# Fitting a minibinder to a SINA-like ubiquitin ligase

How can a small protein cover exposed aromatic rings, prolines and cysteines while also satisfying the charges and backbone groups among them? That is the problem posed by this site on E3 ubiquitin-protein ligase SINA-like 2, from Cardamine amara subsp. amara.

Target sequence: MVNDTNISGEESFHRHTMQRIFSMVKRRKVVNNGGDVVVQSGTLSELDLLDCPVCCNALSAPIFQCGNGHIACSSCCTKMRQKCPYCTLPIGNYRCRVIENLLEAITIPCRFTKNGCKQKFSYGKEVAHENECSFGWGYCPAPNCIYRCLHEDLHNHYKAKHKNTMKRFFLSR

The starting binder has 72 residues, arranged as a short strand and three helices.

Starting sequence: DEIDLNFLLEADPKSFREASITINKARAIKRRIEKIKSSPDGNSKQSKYRIMVLRIKLRELMKKLRRIERKQ

The predicted pose of the binder on its target:
Amino acid sequence: MVNDTNISGEESFHRHTMQRIFSMVKRRKVVNNGGDVVVQSGTLSELDLLDCPVCCNALSAPIFQCGNGHIACSSCCTKMRQKCPYCTLPIGNYRCRVIENLLEAITIPCRFTKNGCKQKFSYGKEVAHENECSFGWGYCPAPNCIYRCLHEDLHNHYKAKHKNTMKRFFLSR
Amino acid sequence: DEIDLNFLLEADPKSFREASITINKARAIKRRIEKIKSSPDGNSKQSKYRIMVLRIKLRELMKKLRRIERKQ
Repeated sequence: MVNDTNISGEESFHRHTMQRIFSMVKRRKVVNNGGDVVVQSGTLSELDLLDCPVCCNALSAPIFQCGNGHIACSSCCTKMRQKCPYCTLPIGNYRCRVIENLLEAITIPCRFTKNGCKQKFSYGKEVAHENECSFGWGYCPAPNCIYRCLHEDLHNHYKAKHKNTMKRFFLSR
Repeated sequence: DEIDLNFLLEADPKSFREASITINKARAIKRRIEKIKSSPDGNSKQSKYRIMVLRIKLRELMKKLRRIERKQ
């Protein structure tokens, strides 16, 4: 009696759309022929493919699409007064839920995982952390030195600037 | 606690990074203790408890730093 194939067209469409997204992710060659690109999580070789094509910032919800499928972030839709810059159709009324759901499913580990960072982030959220991650950036351990750089460069700074300066680490003072 | 930091000049890169992180954490804890002591509520029972917990963590960091030094 229930002809679900015809009665739940919206439900069927959403389910097939989600299945196609997962299929695309699973079936993409996570090919890391260049080495460092994709490694993480079956992921895009070029994460900038998930940037807003108008402002080039990382996409974050809400994401809108025009009738021809062009995409823009919310702030760009406002700046462009809701007209698509590529085709002038309206943009800013229909969210692109497929891409929003894809972005929520992407998990990006911190670039300093090799140094011990265990943090993982949704797409676009990793950059702010990576600019301040304590596993990647550090302050010079010499007292009264305010030099900050990547840990890999910090040792050379220490040798160059402090080889005869500090003899003790005083804790109780 | 007094640790001569000259061992850092000859530490291998991994040990230098680990010691650097440990030293910076220890200094941050010392600064936080001083901020609690100088606050209006610094003599409260809650503040004294927080300072005690921070000092325990500071001791653990110093133990770690000495361990790194001995490996050099």

All structures and effects here come from computing and comparing predicted complexes, not from measurement. Each candidate is made from the incumbent, the best design so far, and judged against it.

## 1. D1N

Does removing the charge from the binder's first side chain, with D1N, matter? Predicted binding hardly changes, so the incumbent stays. Asp1 and Asn1 both make a backbone-to-backbone hydrogen bond with target Leu171, which probably explains why either side chain serves.

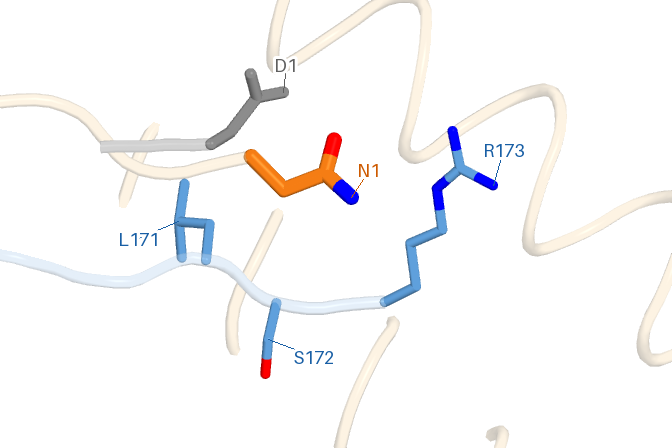
D1N beside target Leu171, Ser172 and Arg173, with the old side chain gray, the new one orange and target residues blue. Each close-up shows one of several predicted models, with close polar atoms joined by dashes; some don't hold up in repeat predictions, and the text doesn't count them.

## 2. L8A

What happens when L8A trims a leucine in the first helix? The candidate comes out level in the prediction and is set aside. Binder Leu8 rests against target Pro141 and Tyr158. Alanine loses the proline but keeps the tyrosine and a backbone hydrogen bond to target His155. New hydrogen bonds elsewhere may offset the loss.

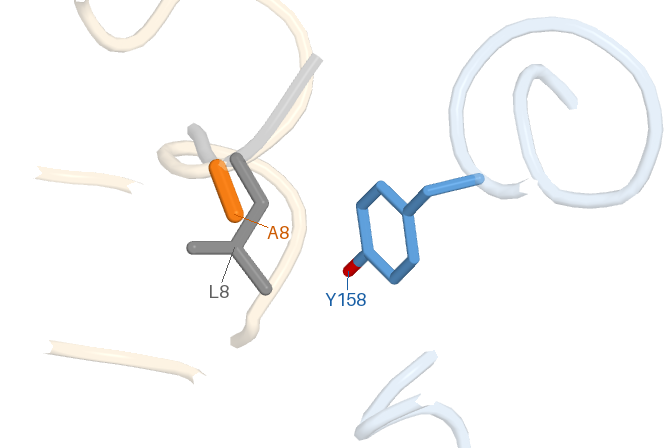
L8A near target Tyr158, with the old binder laid onto the new pose.

## 3. F16H and R27A

How does the second helix take F16H together with R27A? The pair is predicted to weaken binding and is dropped. Binder Phe16 nestles among target Pro141, Leu154, His155 and Tyr158, while binder Arg27 hydrogen-bonds to that proline's backbone and lies against target Phe169. A more polar ring and a shortened side chain could each cost contact, but the candidate cannot be placed reliably, and neither replacement is isolated.

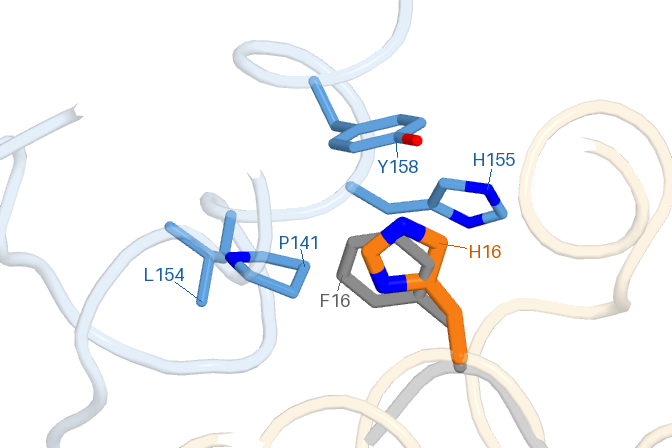
F16H laid onto the earlier pose, among target Pro141, Leu154, His155 and Tyr158.

## 4. L8K

What if L8K puts a charge in the first helix? By the model, binding is about as likely as before, and leucine stays. Lysine gives up the contacts with target Pro141, His155 and Tyr158 and only grazes target Met166. The binder shifts, losing backbone pairing with target Leu171 but gaining some between its Leu5 and target Phe169. A level result can conceal a rearranged interface.

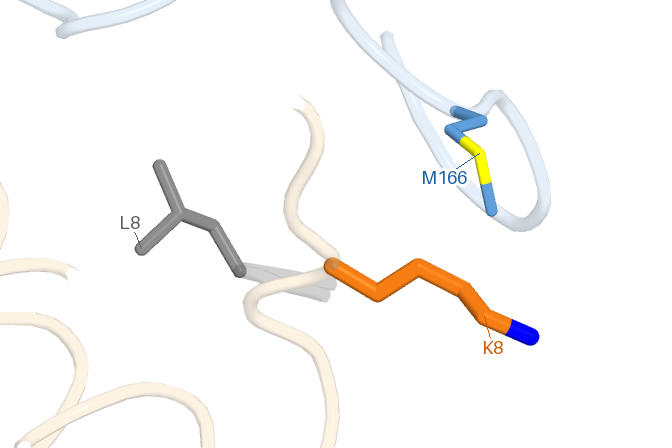
L8K near target Met166, with the old binder laid onto the new pose.

## 5. D4P

What does a proline, D4P, do to the binder's strand? It makes no clear difference to predicted binding and is not kept. Both side chains merely brush target Lys167 and Arg168. Proline lacks a backbone amide hydrogen and often disrupts strands, but the pairing here runs through neighbouring binder Ile3, which may explain the tolerance.

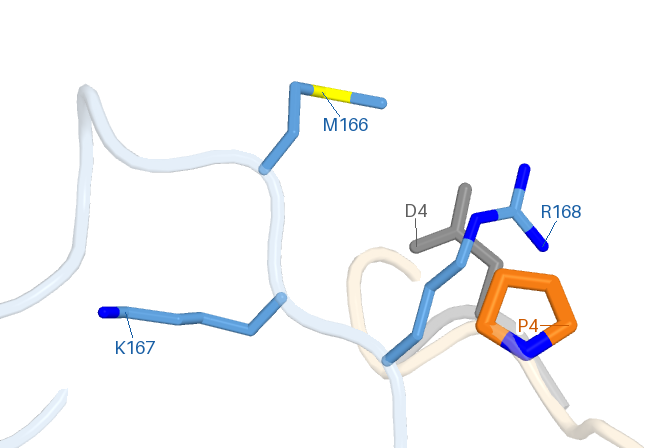
D4P alongside target Met166, Lys167 and Arg168.

## 6. L9E, F16T and R27W

Where do L9E in the first helix and F16T and R27W in the second lead? They give a poorer predicted binder, so the incumbent stands. Binder Leu9 lies against target Tyr158, Lys159 and Lys163. Glutamate might suit those lysines, but it offers less nonpolar surface, as does threonine in place of binder Phe16. With no dependable placement for the candidate, the cause remains open.

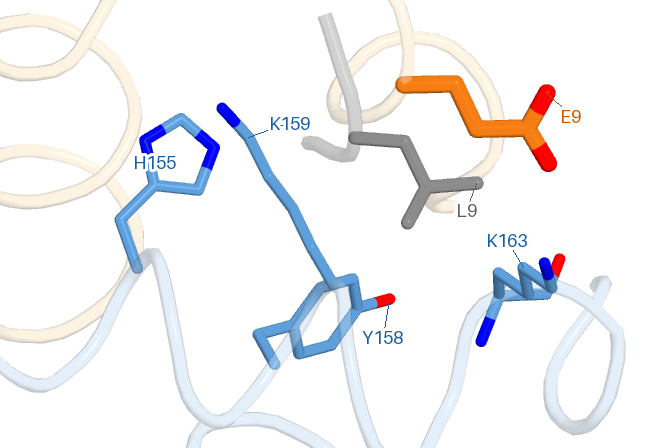
L9E laid onto the earlier pose, near target His155, Tyr158, Lys159 and Lys163.

## 7. E2Q, I3V and I23L

What comes of E2Q and I3V in the strand, plus I23L in the second helix? The prediction is essentially a tie, and none is retained. Binder Gln2 loses glutamate's salt bridge to target Arg168 but still touches target Phe170. Binder Val3 preserves the backbone bond to target Phe169, and binder Leu23 still covers target Pro141 and Phe169. The salt bridge seems dispensable in this combination.

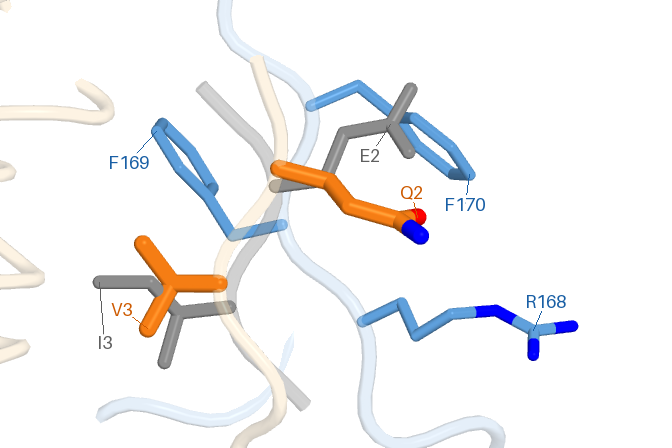
E2Q and I3V beside target Arg168, Phe169 and Phe170.

## 8. R27F

How does an aromatic ring, R27F, compare with arginine in the second helix? The two are similar in predicted binding, so arginine remains. Phenylalanine forfeits the hydrogen bond to the backbone of target Pro141 and instead lies against target Pro141, Pro143 and Phe169. Nonpolar contact plausibly pays for the lost bond.

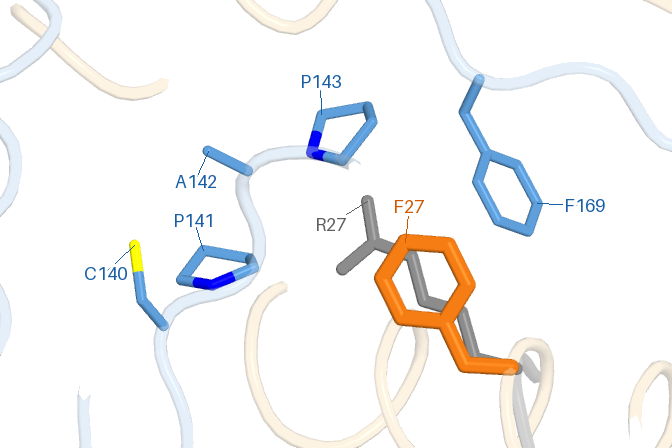
R27F with target Cys140, Pro141, Ala142, Pro143 and Phe169.

## 9. N6D and Q46L

What follows from N6D in the first helix and Q46L in the third? This candidate comes out ahead in the prediction and becomes the incumbent. Binder Asn6 only skims the target, whereas Asp6 forms a salt bridge with target Lys167. Binder Gln46 has no lasting contact, and Leu46 just reaches target Tyr86. The charge pair is the more obvious explanation, although the replacements are not tested separately.

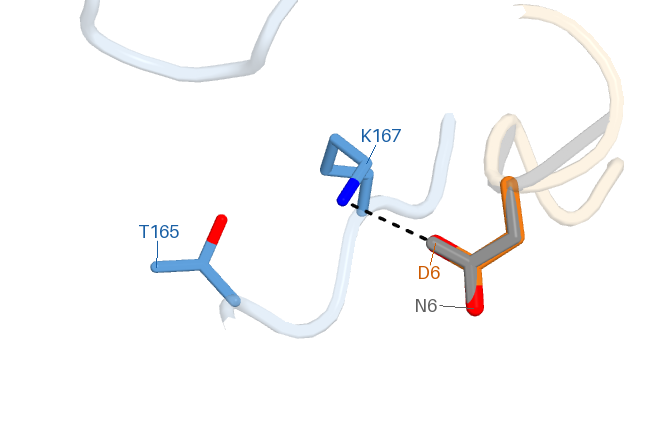
N6D near target Thr165 and Lys167, with the old binder laid onto the new pose.

## 10. N24M

What is the effect of making a second-helix residue nonpolar with N24M? The candidate is less likely to bind, by the model, and is discarded. Binder Asn24 hydrogen-bonds to the backbone of target Tyr139. Methionine cannot reproduce that bond and makes only glancing contact with target Tyr139, Cys140 and Pro141, so it apparently offers little in exchange.

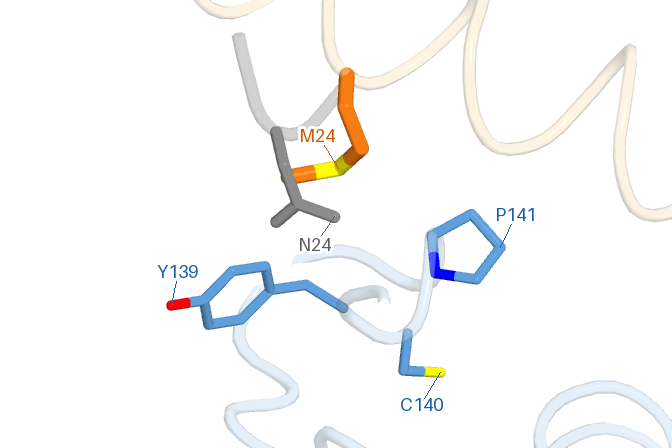
N24M beside target Tyr139, Cys140 and Pro141.

## 11. K57M

And how does methionine fare in the third helix, as K57M? It is predicted to strengthen binding greatly and joins the incumbent. Binder Lys57 has no stable partner on the target, but Met57 settles against target Cys55. Binder Arg32 also meets target Cys56, and binder Glu60 gains a salt bridge with target Lys79. An uncharged, flexible side chain probably suits the cysteine surface and lets nearby residues engage.

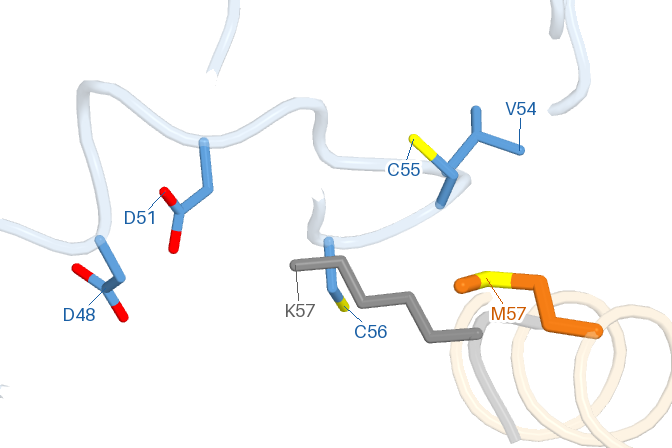
K57M with target Asp48, Asp51, Val54, Cys55 and Cys56.

## 12. L58A

Does shortening the next residue with L58A change things? Predicted binding stays about the same, and leucine is retained. Alanine still touches target Leu171, suggesting that the full leucine is not needed. Elsewhere, binder Leu65 gains side-chain contact with target Phe169 as binder Ile3 loses it.

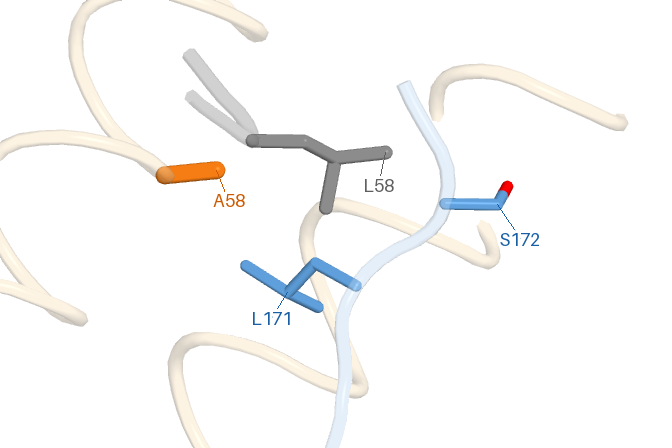
L58A beside target Leu171 and Ser172.

## 13. F16L, L58T and E60R

What about F16L in the second helix with L58T and E60R in the third? The candidate falls far behind in the prediction and is dropped. Leucine removes the binder's ring beside target Tyr158, threonine adds polarity near target Leu171, and arginine puts a positive charge where glutamate pairs with target Lys79. Any of these could contribute, but the modelled complex is too uncertain to show the new contacts.

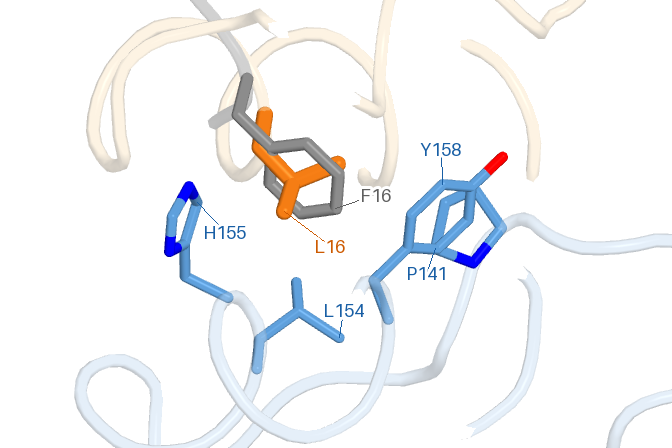
F16L among target Pro141, Leu154, His155 and Tyr158.

## 14. K30D

What does reversing a charge in the second helix, K30D, do? It leaves predicted binding roughly unchanged and is not adopted. Binder Lys30 hydrogen-bonds to the backbone of target Phe170. Aspartate instead touches target Leu171 and bonds to both the backbone and side chain of target Ser172. One polar attachment appears to substitute for another.

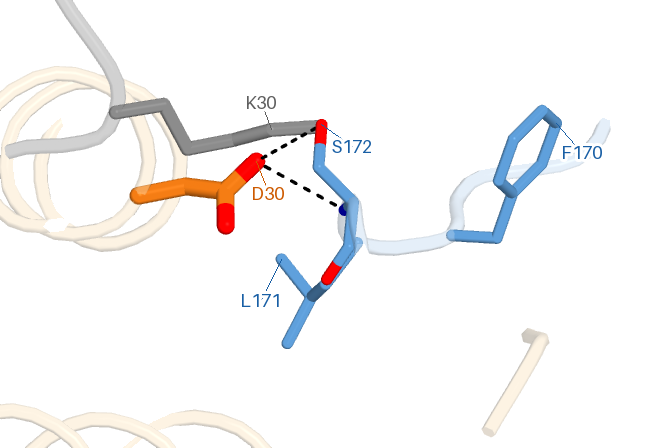
K30D near target Phe170, Leu171 and Ser172.

## 15. Y49A

Does it matter if Y49A removes a ring from the third helix? The result is an equivalent predicted binder, and tyrosine stays. Binder Tyr49 leans on target Pro85, which alanine scarcely reaches. That contact seems to contribute little, despite the ring's size.

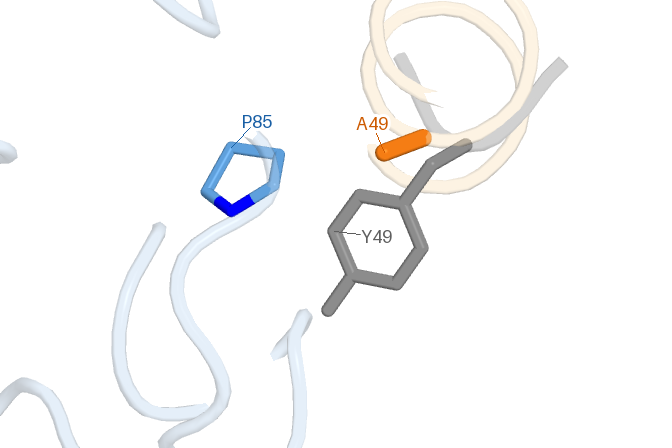
Y49A near target Pro85, with the old binder laid onto the new pose.

## 16. E2S, A26I and L54H

How do E2S in the strand, A26I in the second helix and L54H in the third act together? They make the candidate more likely to bind, by the model, and it becomes the incumbent. Binder Ser2 trades the salt bridge with target Arg168 for a hydrogen bond and close contact. Binder Ile26 offers target Phe169 a larger nonpolar side chain than alanine does. Where binder Leu54 hardly meets target Val54, histidine rests on target Cys55 and hydrogen-bonds to its backbone. The credit belongs to the set.

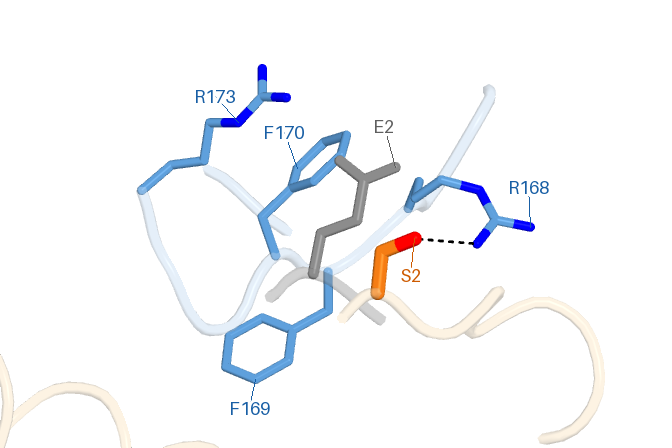
E2S with target Arg168, Phe169, Phe170 and Arg173.

## 17. D4H and E60K

What results from D4H in the strand and E60K in the third helix? The pair is predicted to weaken binding, so the incumbent holds. Unlike aspartate, binder His4 fits closely against target Lys167 and Arg168 and bonds to the lysine's backbone. Binder Lys60, however, loses the salt bridge to target Lys79, and binder Arg27 loses hydrogen bonds to the backbone of target Cys140 and Ala142. These losses may outweigh the gain, though neither replacement is isolated.

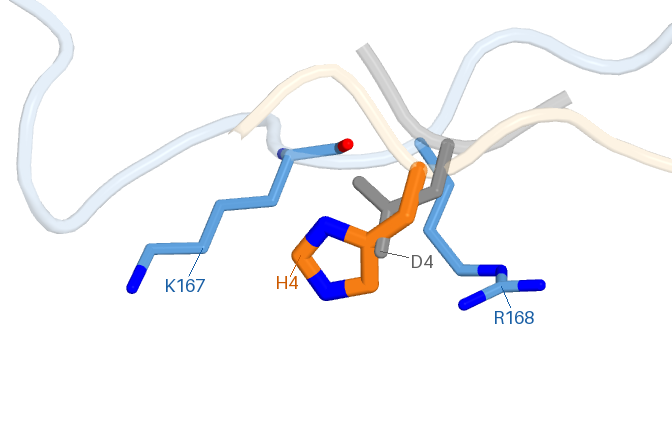
D4H beside target Lys167 and Arg168.

## What does this target want?

The best design is candidate 16, carrying E2S, N6D, A26I, Q46L, L54H and K57M. It is a far better predicted binder than the start, and its interface is modelled with confidence.

Final sequence: DSIDLDFLLEADPKSFREASITINKIRAIKRRIEKIKSSPDGNSKLSKYRIMVHRIMLRELMKKLRRIERKQ

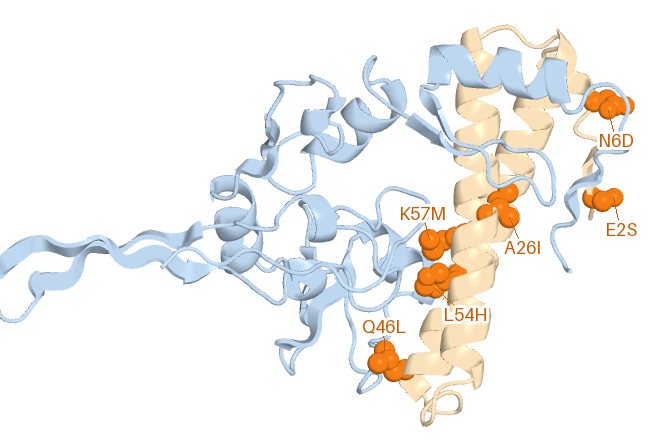
The whole final complex, with the target pale blue, the binder pale orange and side chains that differ from the start as orange spheres.

The predictions favor a binder whose opening residues pair with the backbone of target Lys167, Phe169 and Leu171, with considerable freedom in their side chains. Nonpolar binder residues at 23, 26 and 62 cover target Phe169, and binder Phe16 sits among target Pro141, Leu154, His155 and Tyr158. Every candidate lacking that phenylalanine falls behind, although each carries other replacements too.

The clearest single gain is methionine at binder position 57, against target Cys55. The favored design also offers the target's backbone hydrogen-bonding side chains at binder positions 24 and 54, and places acids at 6 and 60 opposite target Lys167 and Lys79. Binder positions 8, 27, 30, 49 and 58 tolerate the single replacements tried.

The predictions argue against trading binder Asn24's hydrogen bond for nonpolar bulk and, less conclusively, against replacing binder Phe16 or putting a positive charge at binder position 60.